Scientist: The target is Large ribosomal subunit protein bL12 C-terminal domain-containing protein, possibly just one domain of it.

Target sequence: MEGEYFALVCDGVPILVVLTDTGPNLLEAVKVVSRHTGLSLWHSKLLLGDLPATLLDDVTGDRAERLITDLRTVGAAAEIRYR

Starting minibinder: EKEKKYKNWKNLDDEVWQELAEEIFAHMDVLAAFYKRGKDSPELKQLEDELEEIFAFFSRVRDDDDASDDDRKELIEKWEKFQKKLKEFVKKNQ

Co-folded model of the target and the binder:
């Protein structure tokens, strides 16, 4: 309940998740990106070959945080940006 | 000694898995170069689809501590066949 008002206020702001570093384990980063974006493993690998790469566009903060958390677990780095 | 370590599927340790992953990624870059040049053919699409299947299979076999010797053998055989297909495609489309 607490904090839901702030989340609702932020829902209209376009949130981007941008990958800045694939980390030491490209295979795992590609798998994480594929899972969160719905892209094939092939397209996910291509996306990660051109950093900085926008992984998600116009998404909720919760979705963005889950992707960033999973990327950090495999040693990658991503950040939230606002349009 | 005459072949890369991963071609001996019975000796797939972490270092050999990493070498195979790097080779798969390098082949993806080769395919991507054809797409960037505007190449669009059924053969290129077939290669892309096959590479996606191989990558997915590679990921499952690597992650599965209980993967069978048959799975490892199948993975390496599919990979070697794909490498030949891509080399032939590259020669035809240089």
């Amino acid at each position: 309940m607490e904090g839901e008002y702030f989340a609702l206020v932020c829902d209209g702001v376009p949130i981007l998740v941008v990958l800045t570093d694939t980390g030491p384990n490209l295979l795992e980063a590609v798998k994480v990106v594929s899972r969160h974006t719905g892209l094939s493993l092939w397209h996910s690998k291509l996306l990660l070959g051109d950093l900085p790469a926008t992984l998600l566009d116009d998404v909720t903060g919760d979705r963005a945080e889950r992707l960033i958390t999973d990327l950090r677990t495999v040693g990658a780095a991503a950040e939230i940006r606002y349009r | 000694e005459k072949e890369k370590k991963y071609k001996n599927w019975k000796n797939l340790d972490d270092e050999v898995w990493q070498e195979l992953a790097e080779e798969i990624f390098a082949h993806m870059d080769v395919l991507a170069a054809f797409y960037k040049r505007g190449k669009d053919s059924p053969e290129l699409k077939q290669l892309e689809d096959e590479l996606e299947e191989i990558f997915a299979f590679f990921s499952r076999v690597r992650d599965d501590d209980d993967a069978s010797d048959d799975d490892r053998k199948e993975l390496i055989e599919k990979w070697e066949k794909f490498q030949k297909k891509l080399k032939e495609f590259v020669k035809k489309n240089q």

Colleague: Every structure and outcome here reflects a computed prediction of the interface, not a laboratory measurement.

Scientist: The first trial puts A32M/E52D into the binder. What happens?

Colleague: The pair is predicted to destabilize the complex. In the starting design, A32 on helix 2 rests against target L46, while E52 on helix 3 lies along target S40 and L41 and hydrogen-bonds to the backbone of L41 and W42. Methionine adds bulk and aspartate shortens the reach, but the variant cannot be placed reliably, so the cause stays open.

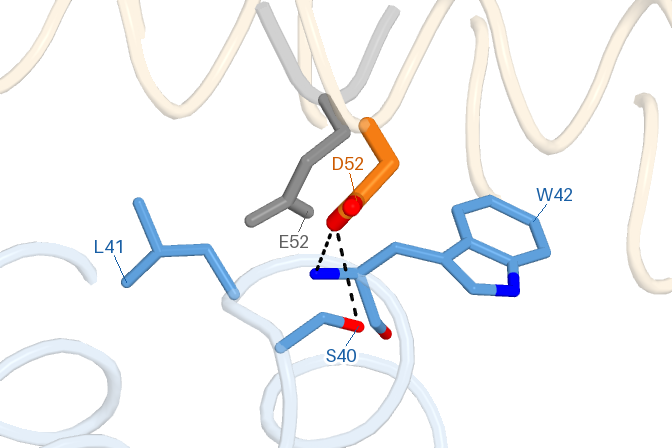
E52D beside target S40, L41 and W42, with the old side chain gray, the new one orange and target residues blue. The close-ups each come from a single predicted structure, whose polar contacts are dashed; the text goes by what most predictions agree on, which may be fewer bonds.

Scientist: Back on the starting design, what about E48N/L51R/E52V?

Colleague: These are predicted to destabilize the complex greatly, leaving no dependable binding arrangement. Binder E48 lies against target W42, which L51 only grazes. Valine at 52 cannot accept the backbone hydrogen bonds, a plausible cost, though the new arginine and asparagine may contribute.

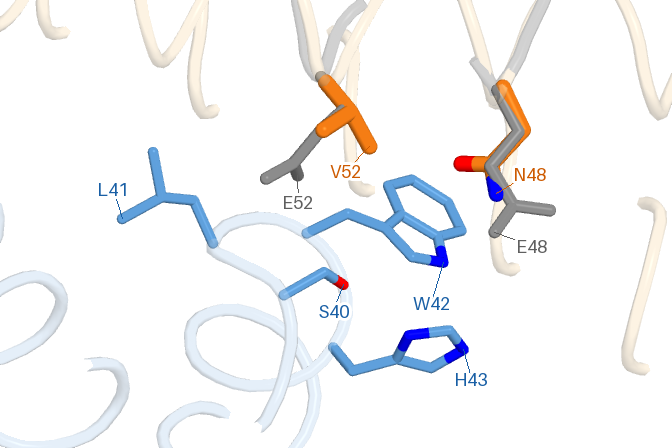
E52V and E48N, overlaid on the earlier pose, near target S40, L41, W42 and H43.

Scientist: And D29N/D63Y?

Colleague: Strong destabilization is predicted, and the docking becomes uncertain. Binder D29 forms a salt bridge with target K45, and D63 with target K31, although D63 also sits near the like-charged target E28. Both replacements are neutral, so the lost charge pairing probably matters.

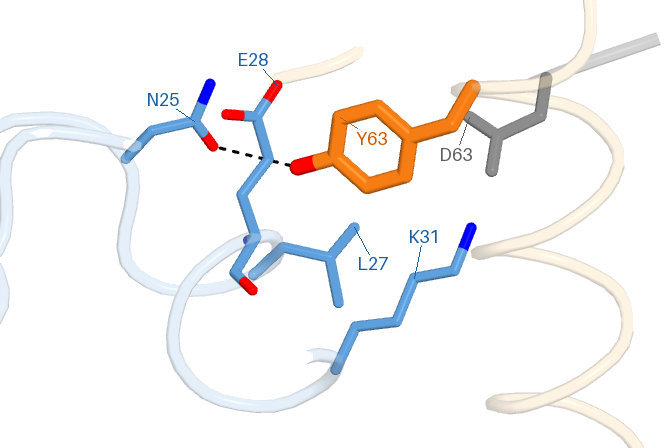
D63Y with target N25, L27, E28 and K31.

Scientist: How does F25Y/L31V fare?

Colleague: It is predicted to destabilize the complex severely, with no trustworthy pose. On helix 2, F25 nestles against target L26, L27 and K45, and binder L31 meets target W42. Tyrosine may push a hydroxyl into a greasy patch, and valine may fall short of the tryptophan.

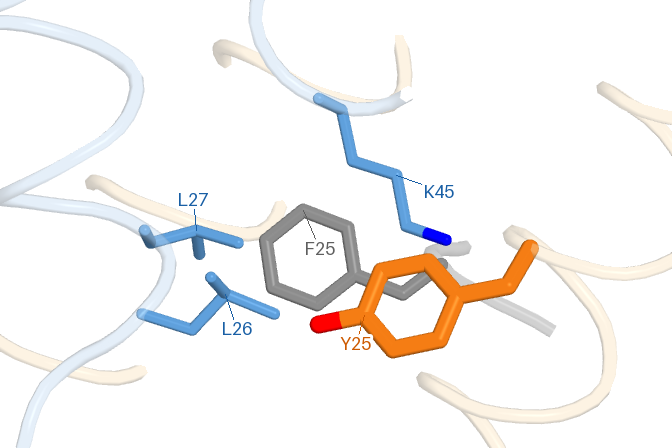
F25Y among target L26, L27 and K45.

Scientist: Next is L51F/E52M/A56Y, all on helix 3.

Colleague: The prediction is a much less stable complex, without a clear placement. Binder L51 and A56 only skim target W42 and L41, respectively, but that need not mean there is room for aromatic rings. Methionine also gives up the carboxylate that holds the target backbone.

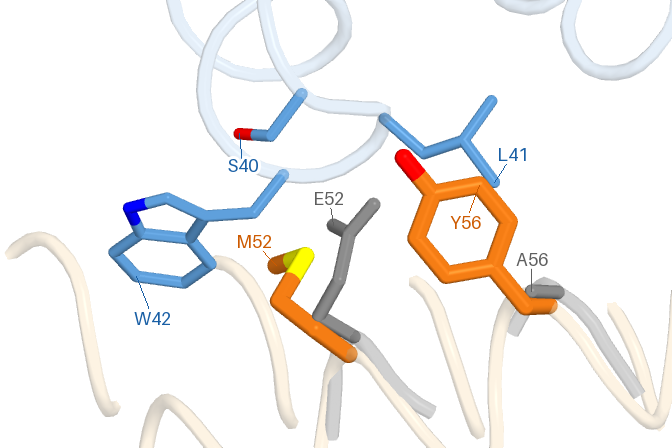
E52M and A56Y, overlaid on the earlier pose, beside target S40, L41 and W42.

Scientist: What comes of M28L/A32K/F58Y?

Colleague: This set is predicted to destabilize the complex heavily, and no reliable pose emerges. Binder M28 lies against target W42 and K45, A32 against L46, and F58 against L27. Branching at 28, a positive charge near target K45 or a hydroxyl beside L27 could each disturb that fit.

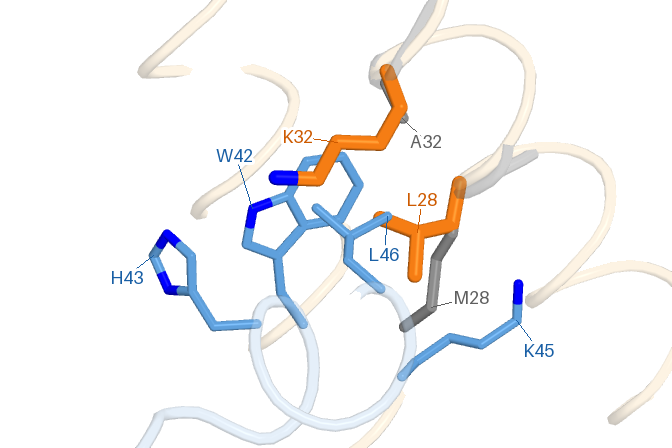
M28L and A32K, overlaid on the earlier pose, with target W42, H43, K45 and L46.

Scientist: What does E48I/R62K do?

Colleague: It is predicted to stabilize the complex, and becomes the running best. Both helix 3 positions keep their partners: I48 meets target W42, and K62 meets target L27. Binder Y35 also gains contact with target L46. Isoleucine plausibly suits the tryptophan's ring better than glutamate does, though the credit belongs to the pair.

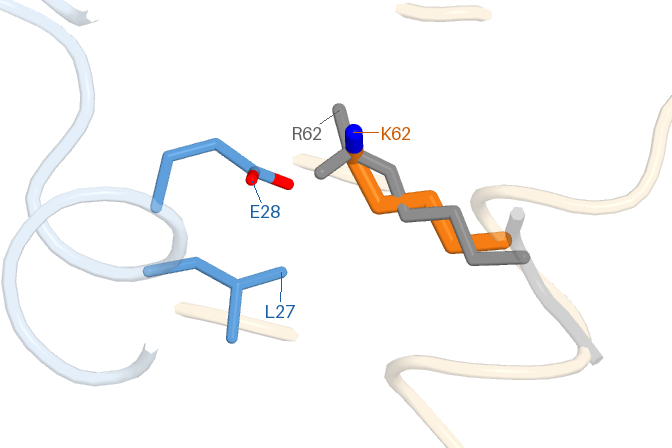
R62K next to target L27 and E28.

Scientist: Building on that, Y35R/S59M/K62A?

Colleague: Predicted stability drops. Binder Y35 covers target W42 and L46, whereas arginine hardly reaches W42, and A62 lets go of target L27. M59 trades serine's hydrogen bond to target K31 for packing against L27, K31 and L41. Meanwhile, binder E52 shifts toward W42, losing S40 and its hydrogen bond to L41. Those losses seem to outweigh the added packing.

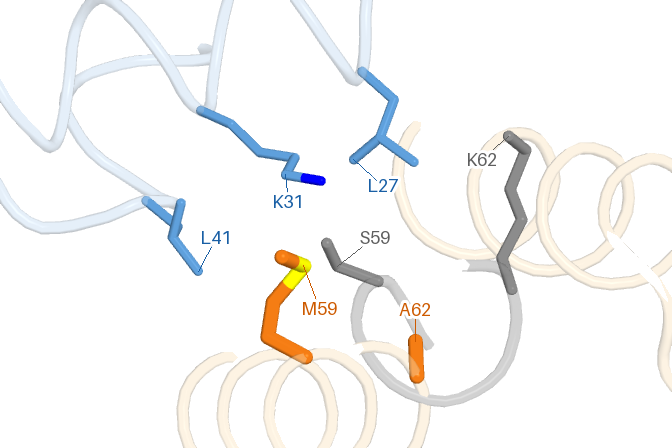
S59M and K62A with target L27, K31 and L41.

Scientist: And A32E/L51A/E52I?

Colleague: A large destabilization is predicted, with the binder's position unresolved. In the running best, A32 only brushes target W42 and L46, and L51 has no consistent partner. Glutamate puts a charge beside those hydrophobic target residues, while isoleucine at 52 removes the backbone hydrogen bonds. Either could be costly.

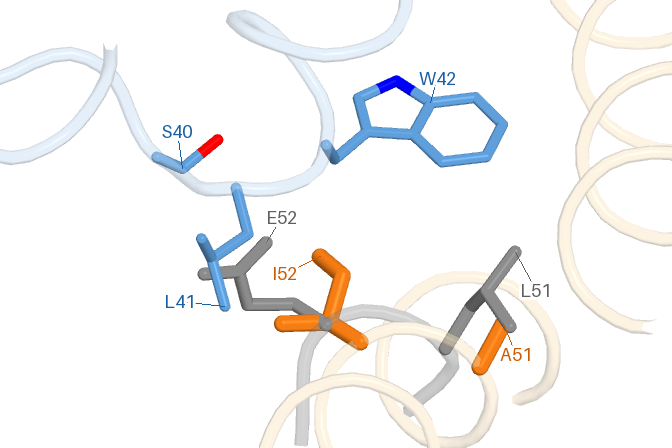
E52I and L51A near target S40, L41 and W42.

Scientist: How about N11K/S59I/A67P?

Colleague: These are predicted to stabilize the complex greatly, and all carry forward into the new running best. Binder S59 hydrogen-bonds to target K31, while I59 instead fits against L27, K31 and L41. A branched hydrocarbon suits those leucines and the lysine's nonpolar stem, making it the likeliest contributor. Positions 11 and 67 sit in binder loops without lasting target contact before or after, but could act through the fold.

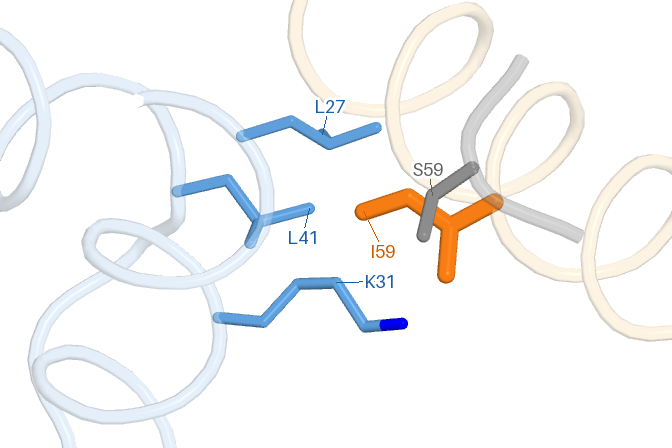
S59I among target L27, K31 and L41.

Scientist: From there, what does E52T/F55I give?

Colleague: It is predicted to destabilize the complex. T52 touches target W42 but loses glutamate's backbone hydrogen bonds and its contact with S40 and L41. On the same helix, F55 spans target L27, V30 and L41, while isoleucine reaches only L41. Both polar anchoring and hydrophobic coverage shrink, which may explain the decline.

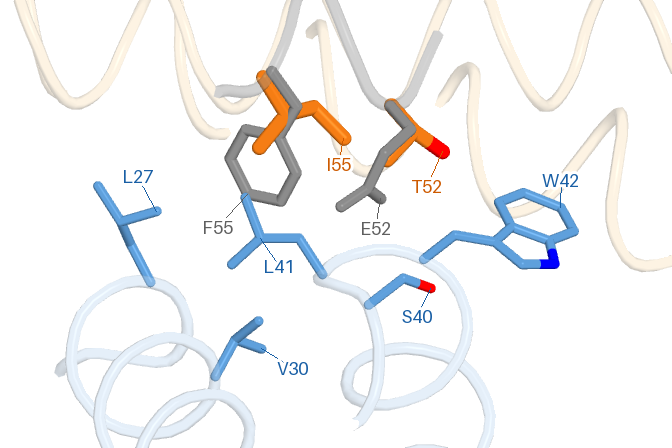
E52T and F55I with target L27, V30, S40, L41 and W42.

Scientist: What about Y35F/E52D/K62Q?

Colleague: The complex comes out less stable in the prediction. Binder F35 still covers target W42 and L46, and D52 keeps the backbone hydrogen bonds. In the running best, K62 leans on target L27 and forms a salt bridge with E28, despite the nearby positive K31. Glutamine only grazes these. Binder F55 also loses target V30, and I59 loses L27, so loosening along this part of helix 3 is a reasonable suspect.

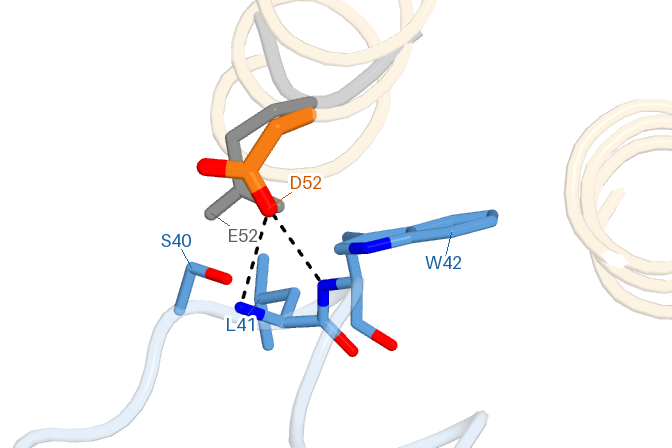
E52D beside target S40, L41 and W42.

Scientist: And N8D/W79F?

Colleague: Predicted stability is essentially unchanged, so the running best stays. Binder position 8 is in a loop and 79 is on helix 4, and neither engages the target steadily with either side chain. Binder K36 picks up contact with target L46, to no evident benefit.

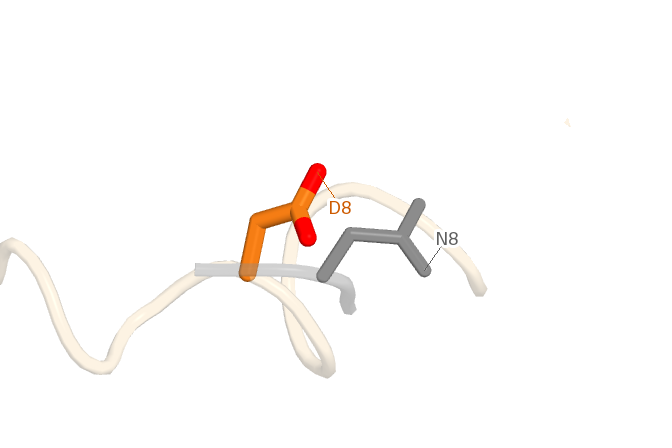
N8D, with no target residue close enough to be drawn.

Scientist: Then I48V/E52W/I59E?

Colleague: That combination is predicted to destabilize the complex sharply, and no convincing pose remains. Valine offers target W42 less surface than isoleucine does, tryptophan replaces the backbone-binding carboxylate with a bulky ring, and E59 brings charge to target L27 and L41. Any of these might upset the fit.

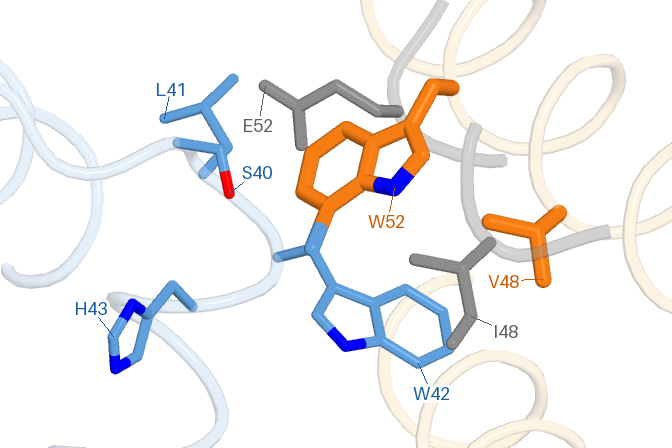
E52W and I48V near target S40, L41, W42 and H43.

Scientist: How does F25I/A32W/I59Q turn out?

Colleague: Here the prediction is a far less stable complex with uncertain docking. Binder position 25 loses the ring that meets target L26, L27 and K45, and position 59 turns polar beside target L27 and L41. Tryptophan at 32 may also crowd target W42 and L46.

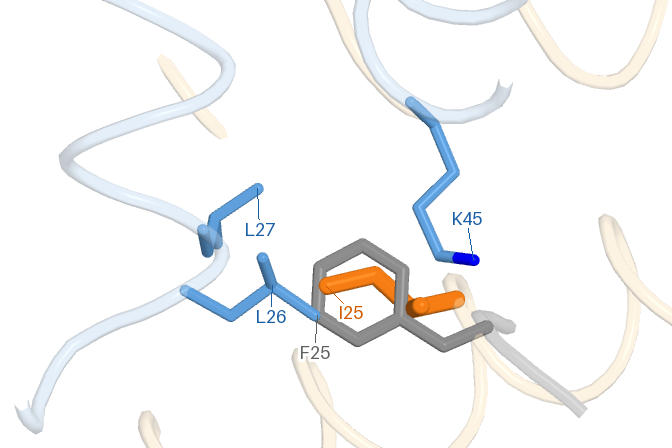
F25I with target L26, L27 and K45.

Scientist: What of M28A/I59M/K62R?

Colleague: It is predicted to destabilize the complex. Binder M59 and R62 keep the partners of the residues they replace. A28 makes a backbone hydrogen bond to target W42 but gives up methionine's packing on W42 and K45. Binder L51 and F55 now meet W42, K36 meets L46, and F55 leaves V30. Losing methionine's bulk at 28 may drive this rearrangement, though nothing isolates it.

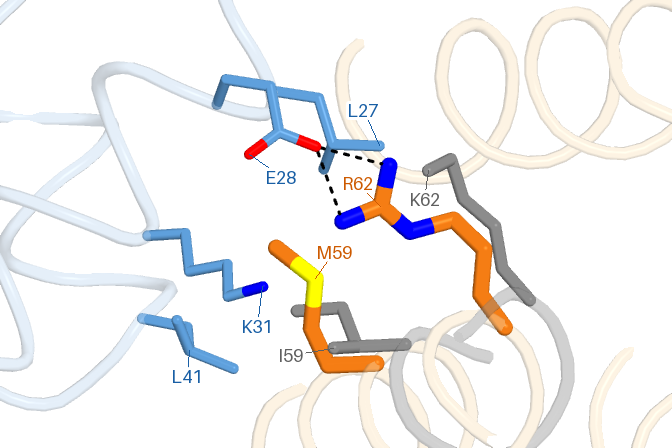
I59M and K62R with target L27, E28, K31 and L41.

Scientist: And A32F/Y35K, on helix 2?

Colleague: Substantial destabilization is predicted. F32 makes firmer contact with target L46 than alanine does, but K35 abandons the tyrosine's hold on target W42 and L46. Binder E52 also loses target S40 and its backbone hydrogen bonds. As with arginine at 35, this suggests the ring helps seat the neighboring helix, although the bulk at 32 could be responsible too.

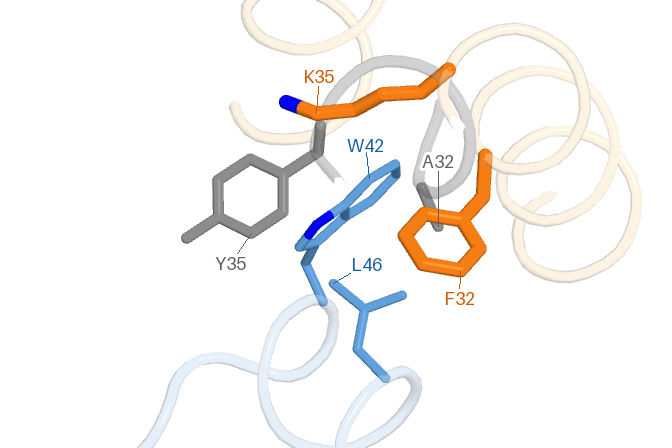
A32F and Y35K beside target W42 and L46.

Scientist: What happens with Y35F/E52M/F55I?

Colleague: These are predicted to destabilize the complex markedly, leaving the pose undetermined. Binder F35 preserves tyrosine's contacts in an earlier trial, so suspicion falls more on the others. Methionine cannot replace the carboxylate's hydrogen bonds to target L41 and W42, and isoleucine at 55 has previously covered less of the target than phenylalanine.

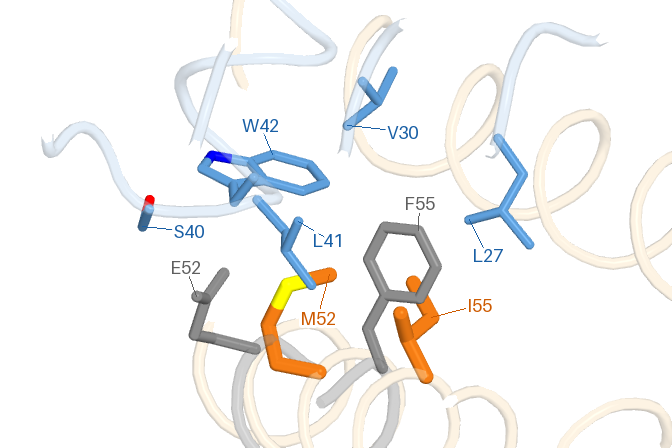
E52M and F55I with target L27, V30, S40, L41 and W42.

Scientist: And L51V/E52D/F55L?

Colleague: This trio is predicted to stabilize the complex and becomes the running best. Binder V51, like leucine, only skims target W42. D52 keeps the backbone hydrogen bonds and rests on W42 instead of S40 and L41. L55 retains target L41 but gives up L27 and V30. The contacts alone do not explain the gain. Perhaps these smaller neighbors fit well together, since E52D also appears in two destabilizing combinations.

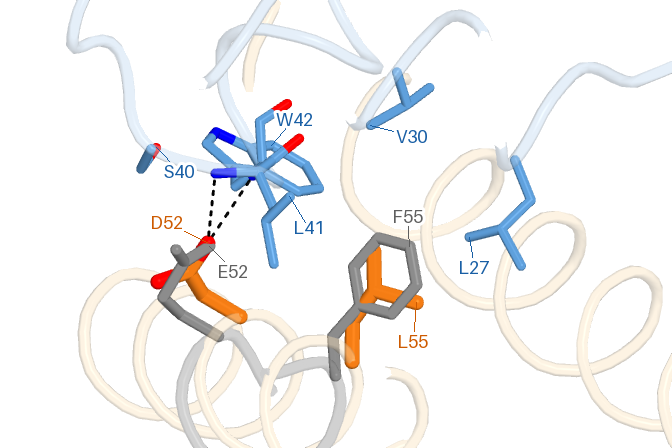
E52D and F55L with target L27, V30, S40, L41 and W42.

Scientist: Which design is best overall?

Colleague: That one, carrying N11K/E48I/L51V/E52D/F55L/S59I/R62K/A67P. It is predicted to form a far more stable complex than the start, with a confidently modelled interface.

Final sequence: EKEKKYKNWKKLDDEVWQELAEEIFAHMDVLAAFYKRGKDSPELKQLIDEVDEILAFFIRVKDDDDPSDDDRKELIEKWEKFQKKLKEFVKKNQ

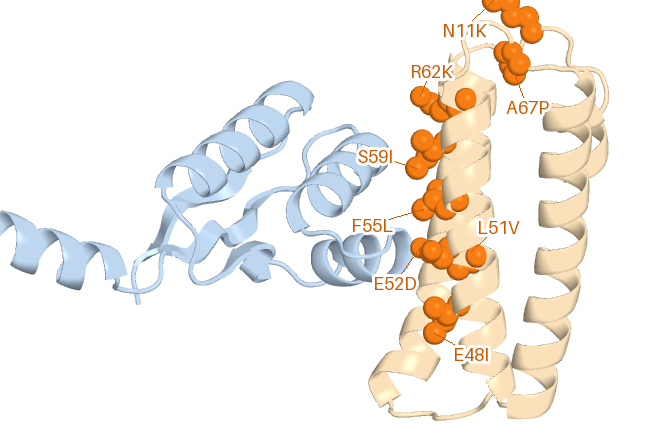
The whole final complex, with the target pale blue, the binder pale orange and side chains that differ from the start as orange spheres.

Scientist: So what does this target want from a binder?

Colleague: The predictions favor hydrophobic coverage of two neighboring patches by helices 2 and 3. Around target W42 and L46, that means binder M28, L31, an aromatic ring at 35 and isoleucine at 48. Around target L27 and L41, it means F25, F58, isoleucine at 59 and leucine or phenylalanine at 55, with K62 lying against L27.

They also favor a carboxylate at binder position 52 to grip the backbone of target L41 and W42, with aspartate doing best alongside V51 and L55. Acidic D29 and D63 pair with target K45 and K31.

The predictions argue against dropping those acids, enlarging A32, putting a positive charge at 35, or placing glutamate or glutamine at 59. Because every trial combines substitutions, these preferences are inferences, best supported at 52, where every variant lacking a carboxylate is predicted to destabilize the complex.